Q: What surface does this antibody Fv cover on its target, an archaeal VWFA domain-containing protein?

The target: MEGIEKVSIGGKTPLSSALYNLILLARRERLRDRSLRIRAFLITDGKANVPLYGDIKDEIIRLGREIRRSNIELTIYDTRTSEIDPGISYIPLLSEAAGAKVYKV

The starting Fv: VH: QVQLVQSGAEVKKPGSSVKVSCKASGGISSLYYISWVRQAPGQGLEWMGSIDMENRKTNYAQKFQGRVTITADESTSTAYMELSSLRSEDTAVYYCARWDIGKGAHWGQGTLVTVSS VL: DIQMTQSPSSVSASVGDRVTITCRASQGIGNSLNWYQQKPGKAPKLLIYAASYLASGVPSRFSGSGSGTDFTLTISSLQPEDFATYYCQQNKPPLTFGQGTKVEIK

Computed backbone of the complex, before any changes:
């Protein structure tokens, strides 16, 4: 049980930016310890901002795939409080792409 | 931390070609697009085309279709723009711009290409 | 192609003035619009993306609004460093820019 890194992401950070920063953090930490196991804990309602370029679904899929390729063990805590929430959640898409476990909070 | 460095200025004759390079560093490898945008003296910005650095898919402006070729070398994180059949109106500063998936936009320093006889 | 038309072509303004620049798309583009600032001899700098979101490090005196075809960039209180040319850009291929709006000292 060597080299566990925990990352908690929530608050006002846009979802895609948080995922991008997670990948960069993982790369930086593995420069210090190449065998590091990384477990990340994402607290989100699954909503995402309009991207700078292109399609938000493609953006989430590609970030999720990079998380998986980077051997980052992602766990998602879904904070949506109601099924009638009008916003689109990208948690299912991210979970599929990243191989993430999802827990409702 | 993302940086884009372009090749140096060039002077070309009409009818020739130019190939400008754009080397990217920082950020996540291949999770970005490179766009090429030019600006003639005293004029506005004009998009020429883009390449997806992950899958090499390209899109070109119709005006440049058939004259512009955008390529990338993933191993060196370098994109290239080649413009053929140069004319005097192709005299411009050529910028590469990078859109990181999930982050911001970054621009190279620009490359002046002068086309004169 | 989607044409982007900026208005006005230039603005003569003083420090402290409120400056408003408009951009019109030839067809609906939702919120797929960016704003750039460019100073002479420099590469453009992203100010606003998705019509209304401030880019990192951009002062809060800049704001963007609009959707569909009509968009606005506002500088609430013009500063000396804000004298530049501003471009709107719709962000779906083929990408197109507005012709630019020069903001210059009165």
């Amino acid at each position: 049980m060597e080299g566990i890194e925990k990352v908690s992401i929530g608050g006002k950070t846009p979802l895609s930016s948080a995922l991008y920063n997670l990948i960069l953090l993982a790369r930086r930490e593995r420069l210090r310890d190449r065998s590091l196991r990384i477990r990340a804990f994402l607290i989100t309602d699954g909503k995402a901002n309009v991207p700078l370029y292109g399609d938000i679904k493609d953006e989430i899929i590609r970030l999720g795939r990079e998380i998986r390729r980077s051997n980052i063990e992602l766990t998602i805590y879904d904070t949506r409080t109601s099924e009638i929430d009008p916003g689109i959640s990208y948690i299912p898409l991210l979970s599929e792409a990243a191989g993430a476990k999802v827990y409702k909070v | 931390q993302v940086q884009l460095v372009q090749s140096g200025a060039e002077v070309k004759k009409p009818g020739s070609s130019v190939k400008v390079s754009c080397k990217a560093s920082g950020g996540i490898s291949s999770l970005y697009y490179i766009s090429w945008v030019r600006q003639a003296p005293g004029q506005g910005l004009e998009w020429m085309g883009s390449i997806d650095m992950e899958n090499r898919k390209t899109n070109y402006a119709q005006k440049f279709q058939g004259r512009v070729t955008i390529t990338a070398d993933e191993s060196t994180s370098t994109a290239y723009m080649e413009l053929s059949s140069l004319r005097s109106e192709d005299t411009a500063v050529y910028y590469c711009a990078r859109w990181d998936i999930g982050k911001g936009a970054h621009w190279g320093q620009g490359t002046l290409v002068t086309v004169s006889s | 192609d989607i044409q982007m038309t900026q208005s006005p072509s230039s603005v003569s303004a003083s420090v402290g003035d409120r400056v408003t620049i408009t951009c019109r798309a030839s067809q609906g583009i939702g919120n797929s619009l960016n704003w750039y600032q460019q100073k002479p001899g420099k590469a453009p700098k992203l100010l606003i993306y998705a019509a209304s979101y401030l880019a990192s490090g951009v002062p809060s005196r800049f704001s963007g609004s609009g959707s569909g075809t009509d968009f606005t960039l506002t500088i609430s209180s013009l500063q000396p460093e804000d004298f530049a040319t501003y471009y709107c850009q719709q962000n779906k291929p083929p990408l197109t820019f507005g012709q630019g709006t020069k903001v210059e000292i009165k």

A: It covers two helical stretches, around target Tyr20 and Arg62, and a loop carrying target Leu52 and Tyr53. Numbering is sequential along each chain. All structures and binding changes here are computed, not measured.

Q: Heavy-chain Trp99 rests against target Leu52 and Tyr53, and heavy-chain Lys103 against target Tyr20. Does W99H+K103L help or harm binding?

A: Neither, really, by prediction, so the starting design stays. Leu103 still meets target Tyr20, while His99 keeps only target Tyr53. New contacts from heavy-chain Ser30 and Leu31 may compensate.

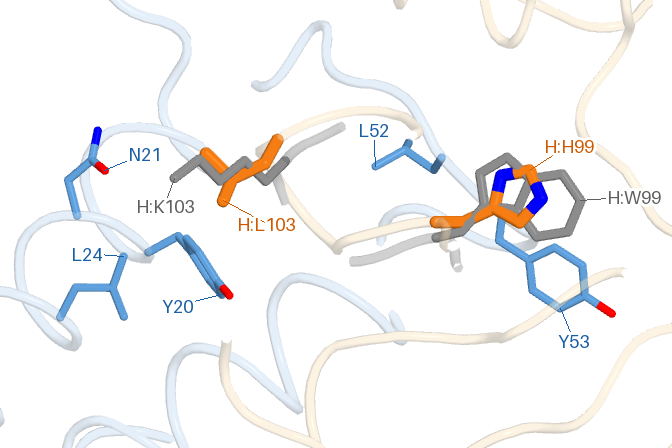
Heavy-chain W99H+K103L, old side chains gray and new orange, with target Tyr20, Leu52 and Tyr53 in blue. Dashes in these pictures mark polar contacts in a single prediction; the text follows the consensus of the predictions, so the two can differ.

Q: Is heavy-chain K103A + light-chain Y49R a gain or a loss? The lysine touches target Tyr20, the framework tyrosine target Leu52.

A: A predicted gain, and both replacements carry forward. Ala103 still touches target Tyr20, and Arg49 hydrogen-bonds to target Ser17. That bond may contribute, though neither replacement is tested alone.

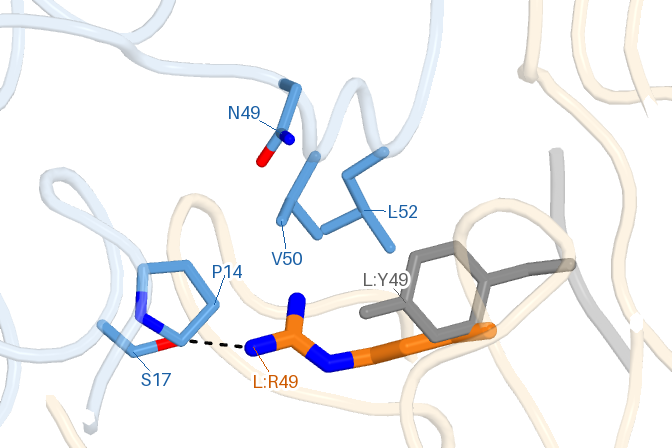
Light-chain Y49R with target Ser17, Asn49 and Leu52.

Q: Assess heavy-chain G27P+I28V + light-chain Y53F. Gly27 grazes the target's Tyr20 helix, Ile28 lies along it, and light-chain Tyr53 hydrogen-bonds to target Asn49.

A: It is predicted to lose affinity. Pro27 reaches target Leu24, but Val28 trades its packing for a backbone bond to target Arg27, and Phe53 lacks the bonding hydroxyl. Either loss could matter.

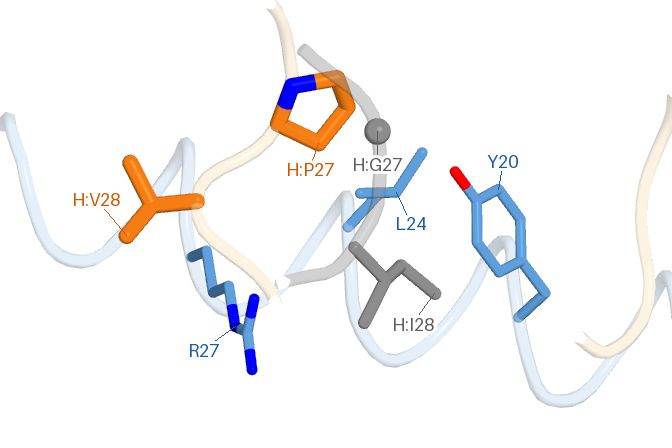
Heavy-chain G27P+I28V near target Tyr20, Leu24 and Arg27, with the old binder overlaid on the new pose.

Q: Would heavy-chain W99Y+I101P+G104K be stronger or weaker? In CDR-H3, Trp99 touches target Leu52, Ile101 meets target Glu59, Arg62 and Leu63, and Gly104 has no steady partner.

A: Stronger, the predictions say, making it the best design so far. Tyr99 contacts target Leu52 and Tyr53, Pro101 meets target Tyr20, Glu59 and Leu63, and Lys104 hardly engages. Proline may steady the loop between the helices.

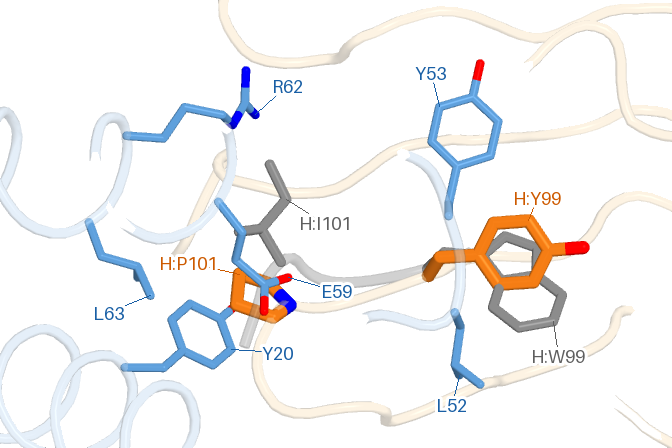
Heavy-chain W99Y+I101P with target Tyr20, Leu52, Tyr53 and Leu63.

Q: Is heavy-chain Y33S+A103I+K104M deleterious? Tyr33 leans on target Tyr53 and Arg62, Ala103 touches target Leu52, and Lys104 only brushes the surface.

A: Yes, severely, as modelled. Ser33 loses target Arg62, Ile103 shifts to target Tyr20, and Met104 stays peripheral. Removing the aromatic ring probably leaves a gap.

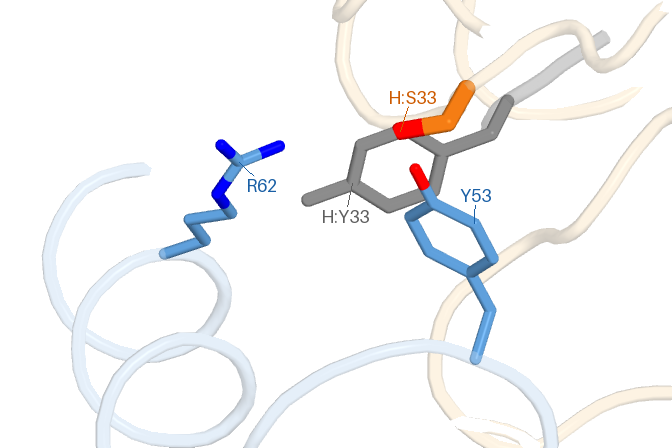
Heavy-chain Y33S with target Tyr53 and Arg62.

Q: Heavy-chain Tyr32 grazes target Arg62, Ser50 hydrogen-bonds to target Tyr53, and Tyr99 covers the target loop. Does heavy-chain Y32E+S50R+Y99L help or harm?

A: It harms predicted binding greatly. No reliable complex emerges, so new contacts are unknown, though arginine may be too bulky for the serine's place.

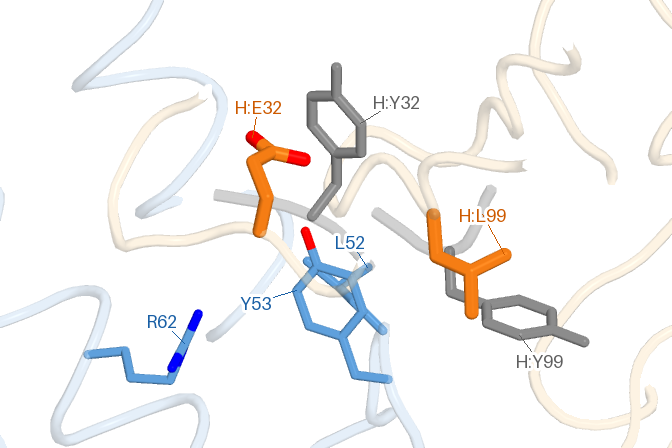
Heavy-chain Y32E+Y99L with target Leu52, Tyr53 and Arg62.

Q: Is heavy-chain Y33Q+D100I + light-chain N34Y a gain or a loss? Tyr33 spans target Tyr53 and Arg62, Asp100 hydrogen-bonds to target Tyr20, and Asn34 to target Leu52's backbone.

A: A computed loss. Tyr34 bonds to the backbone of target Val50 and Pro51, but Gln33 loses target Arg62 and Ile100 cannot keep the aspartate's bond, which may outweigh that.

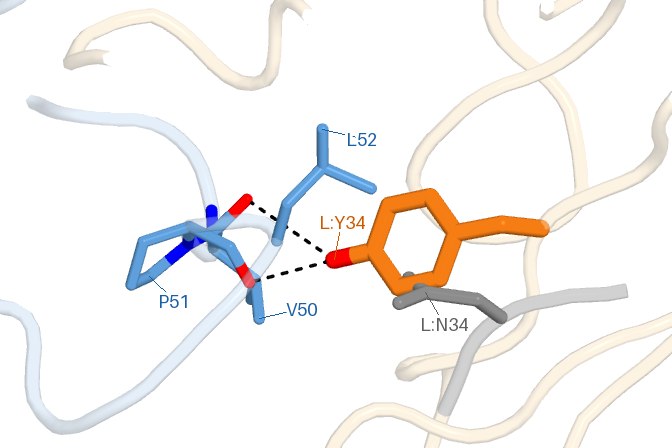
Light-chain N34Y with target Val50, Pro51 and Leu52.

Q: Assess heavy-chain S29P+P101I + light-chain R49Y. Ser29 hydrogen-bonds to target Tyr20, Pro101 bridges both helices, and Arg49 now only skims the target loop.

A: Affinity is expected to fall. Tyr49 regains target Leu52, but Pro29 makes no lasting contact and Ile101 misses target Tyr20. A looser hold on that ring is a plausible cause.

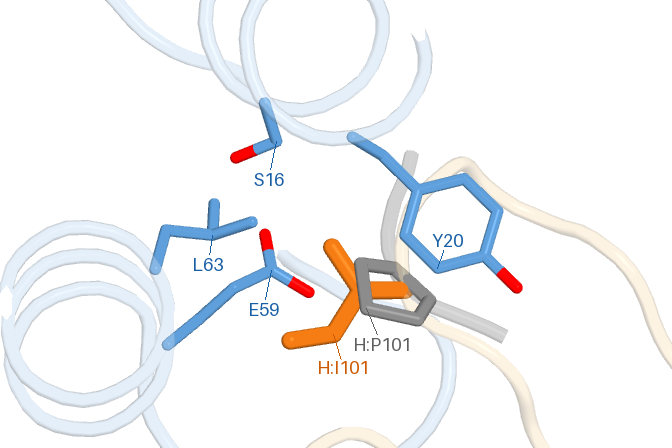
Heavy-chain P101I with target Tyr20, Glu59 and Leu63.

Q: Would heavy-chain I28V+P101K + light-chain P93W be stronger or weaker? Ile28 meets target Leu24 and Arg27, Pro101 sits between the helices, and Pro93 touches target Tyr53.

A: Far weaker in the prediction, with no dependable placement on the target. Lysine or tryptophan may crowd a site where compact proline fits.

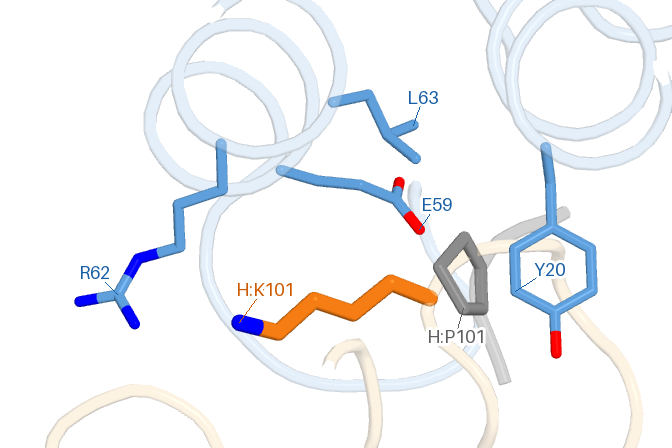
Heavy-chain P101K with target Tyr20, Glu59, Arg62 and Leu63.

Q: Is heavy-chain A103S + light-chain N31G+R49Y deleterious? Ala103 contacts target Leu52, Asn31 contacts target Val50, and Arg49 scarcely reaches that loop.

A: No, it is modelled as neutral, and the mutant is not kept. Ser103 and Tyr49 both touch target Leu52, while Gly31 lets go of target Val50. These changes may cancel.

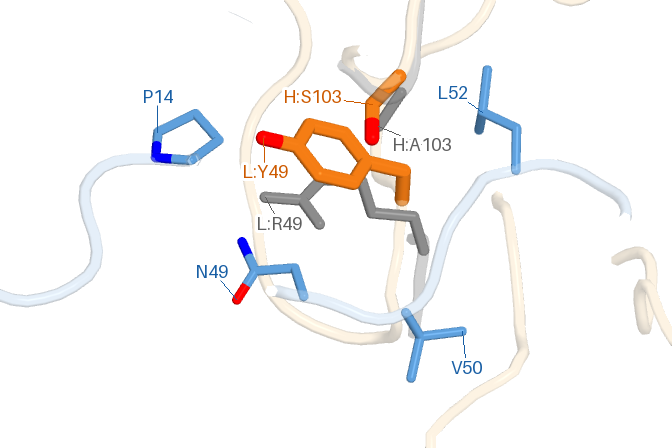
Heavy-chain A103S + light-chain R49Y with target Val50 and Leu52.

Q: Does heavy-chain I28T+S29P + light-chain R49Y help or harm? Ile28 lies against target Leu24 and Arg27, Ser29 bonds to target Tyr20, and Arg49 skims the target loop.

A: It helps predicted binding and becomes the best design so far. Thr28 takes over target Tyr20, Pro29 meets target Arg27, and Tyr49 covers target Leu52. The last two replacements also appear in a losing mutant, so the difference probably lies in Thr28, in retaining heavy-chain Pro101, or both.

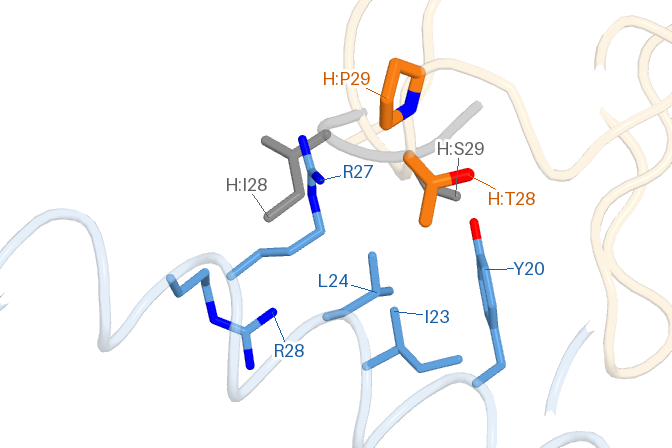
Heavy-chain I28T+S29P with target Tyr20, Leu24 and Arg27.

Q: Is heavy-chain E54F+A105G + light-chain L95F a gain or a loss? Glu54 forms salt bridges with target Arg62 and Arg69, Ala105 grazes target Leu52, and Leu95 touches target Tyr53.

A: A large predicted loss, leaving no trustworthy arrangement to inspect. Phenylalanine cannot balance the arginines' charge, which may be part of the reason.

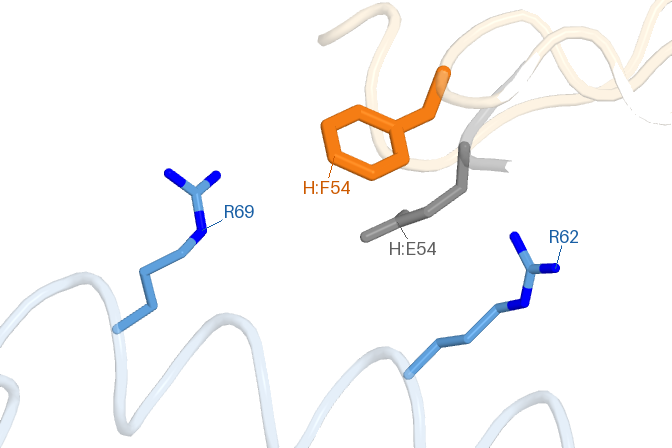
Heavy-chain E54F with target Arg62 and Arg69.

Q: Assess heavy-chain N59L+G102A. Asn59 brushes target Tyr53, and Gly102's backbone hydrogen-bonds to target Ser17.

A: It is expected to lose affinity. Leu59 finds no stable partner, and Ala102 presses on target Ser16, Ser17 and Tyr20 without that bond. Its methyl group may hold the backbone away.

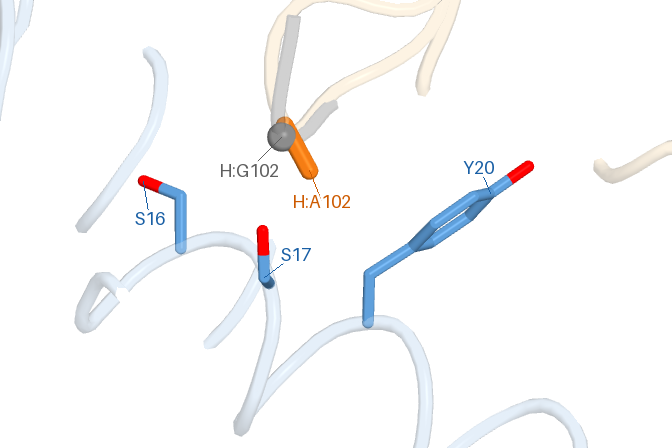
Heavy-chain G102A with target Ser16, Ser17 and Tyr20.

Q: Would heavy-chain L31V + light-chain Y49R be stronger or weaker? Leu31 rests on target Glu66, and Tyr49 on target Leu52.

A: Much weaker, as computed. Val31 touches target Tyr20 and Glu66, but Arg49 hardly reaches the target loop, and neighbouring contacts there disappear. Since Y49R also occurs in an earlier gain, either its effect depends on context or the valine is costly.

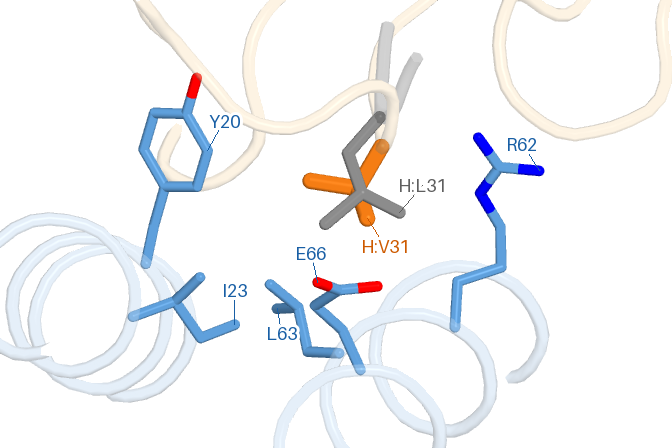
Heavy-chain L31V with target Tyr20, Arg62 and Glu66.

Q: Is heavy-chain D52Y+P101F deleterious? Asp52 forms a salt bridge with target Arg62, and Pro101 touches target Tyr20, Glu59 and Leu63.

A: Yes, strongly, by prediction. Both new rings contact target Arg62, which loses its salt bridges to heavy-chain positions 52 and 54, and Phe101 misses target Tyr20. Packing seems a poor substitute for charge pairing here.

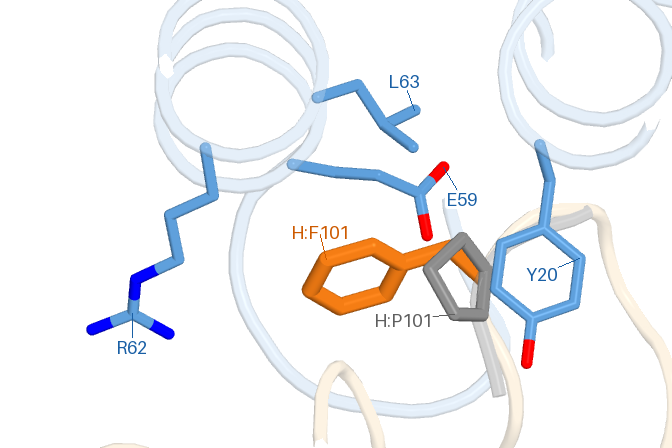
Heavy-chain P101F with target Tyr20, Glu59, Arg62 and Leu63.

Q: Which design comes out best overall?

A: The one with heavy-chain I28T+S29P+W99Y+I101P+K103A+G104K and the original light chain. Its modelled interface is confident, and its predicted binding is far better than at the start.

Its sequence: VH: QVQLVQSGAEVKKPGSSVKVSCKASGGTPSLYYISWVRQAPGQGLEWMGSIDMENRKTNYAQKFQGRVTITADESTSTAYMELSSLRSEDTAVYYCARYDPGAKAHWGQGTLVTVSS VL: DIQMTQSPSSVSASVGDRVTITCRASQGIGNSLNWYQQKPGKAPKLLIYAASYLASGVPSRFSGSGSGTDFTLTISSLQPEDFATYYCQQNKPPLTFGQGTKVEIK

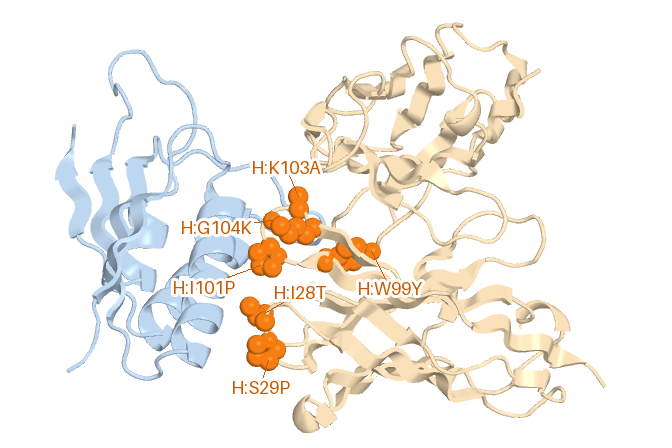
The final complex, target pale blue and binder pale orange, with side chains changed from the start as orange spheres.

Q: What does this target want from a binder?

A: The predictions favor acidic side chains at heavy-chain 52 and 54, facing target Arg62 and Arg69. Around target Tyr20 they favor compact heavy-chain Thr28 and Pro101 with hydrogen-bonding heavy-chain Asp100, while heavy-chain Gly102 lets the backbone reach target Ser17.

The target's Leu52 and Tyr53 suit an aromatic and nonpolar enclosure: heavy-chain Tyr33, Tyr99 and Ala103, and light-chain Tyr49, Pro93 and Leu95. Small polar residues, heavy-chain Ser50 and light-chain Asn34 and Asn91, add hydrogen bonds to that loop.

The predictions disfavor removing the acids, shrinking heavy-chain Tyr33, or adding bulk at heavy-chain 50, 101 and 102 or light-chain 93 and 95. Every mutant combines replacements, so each single-position preference remains an inference.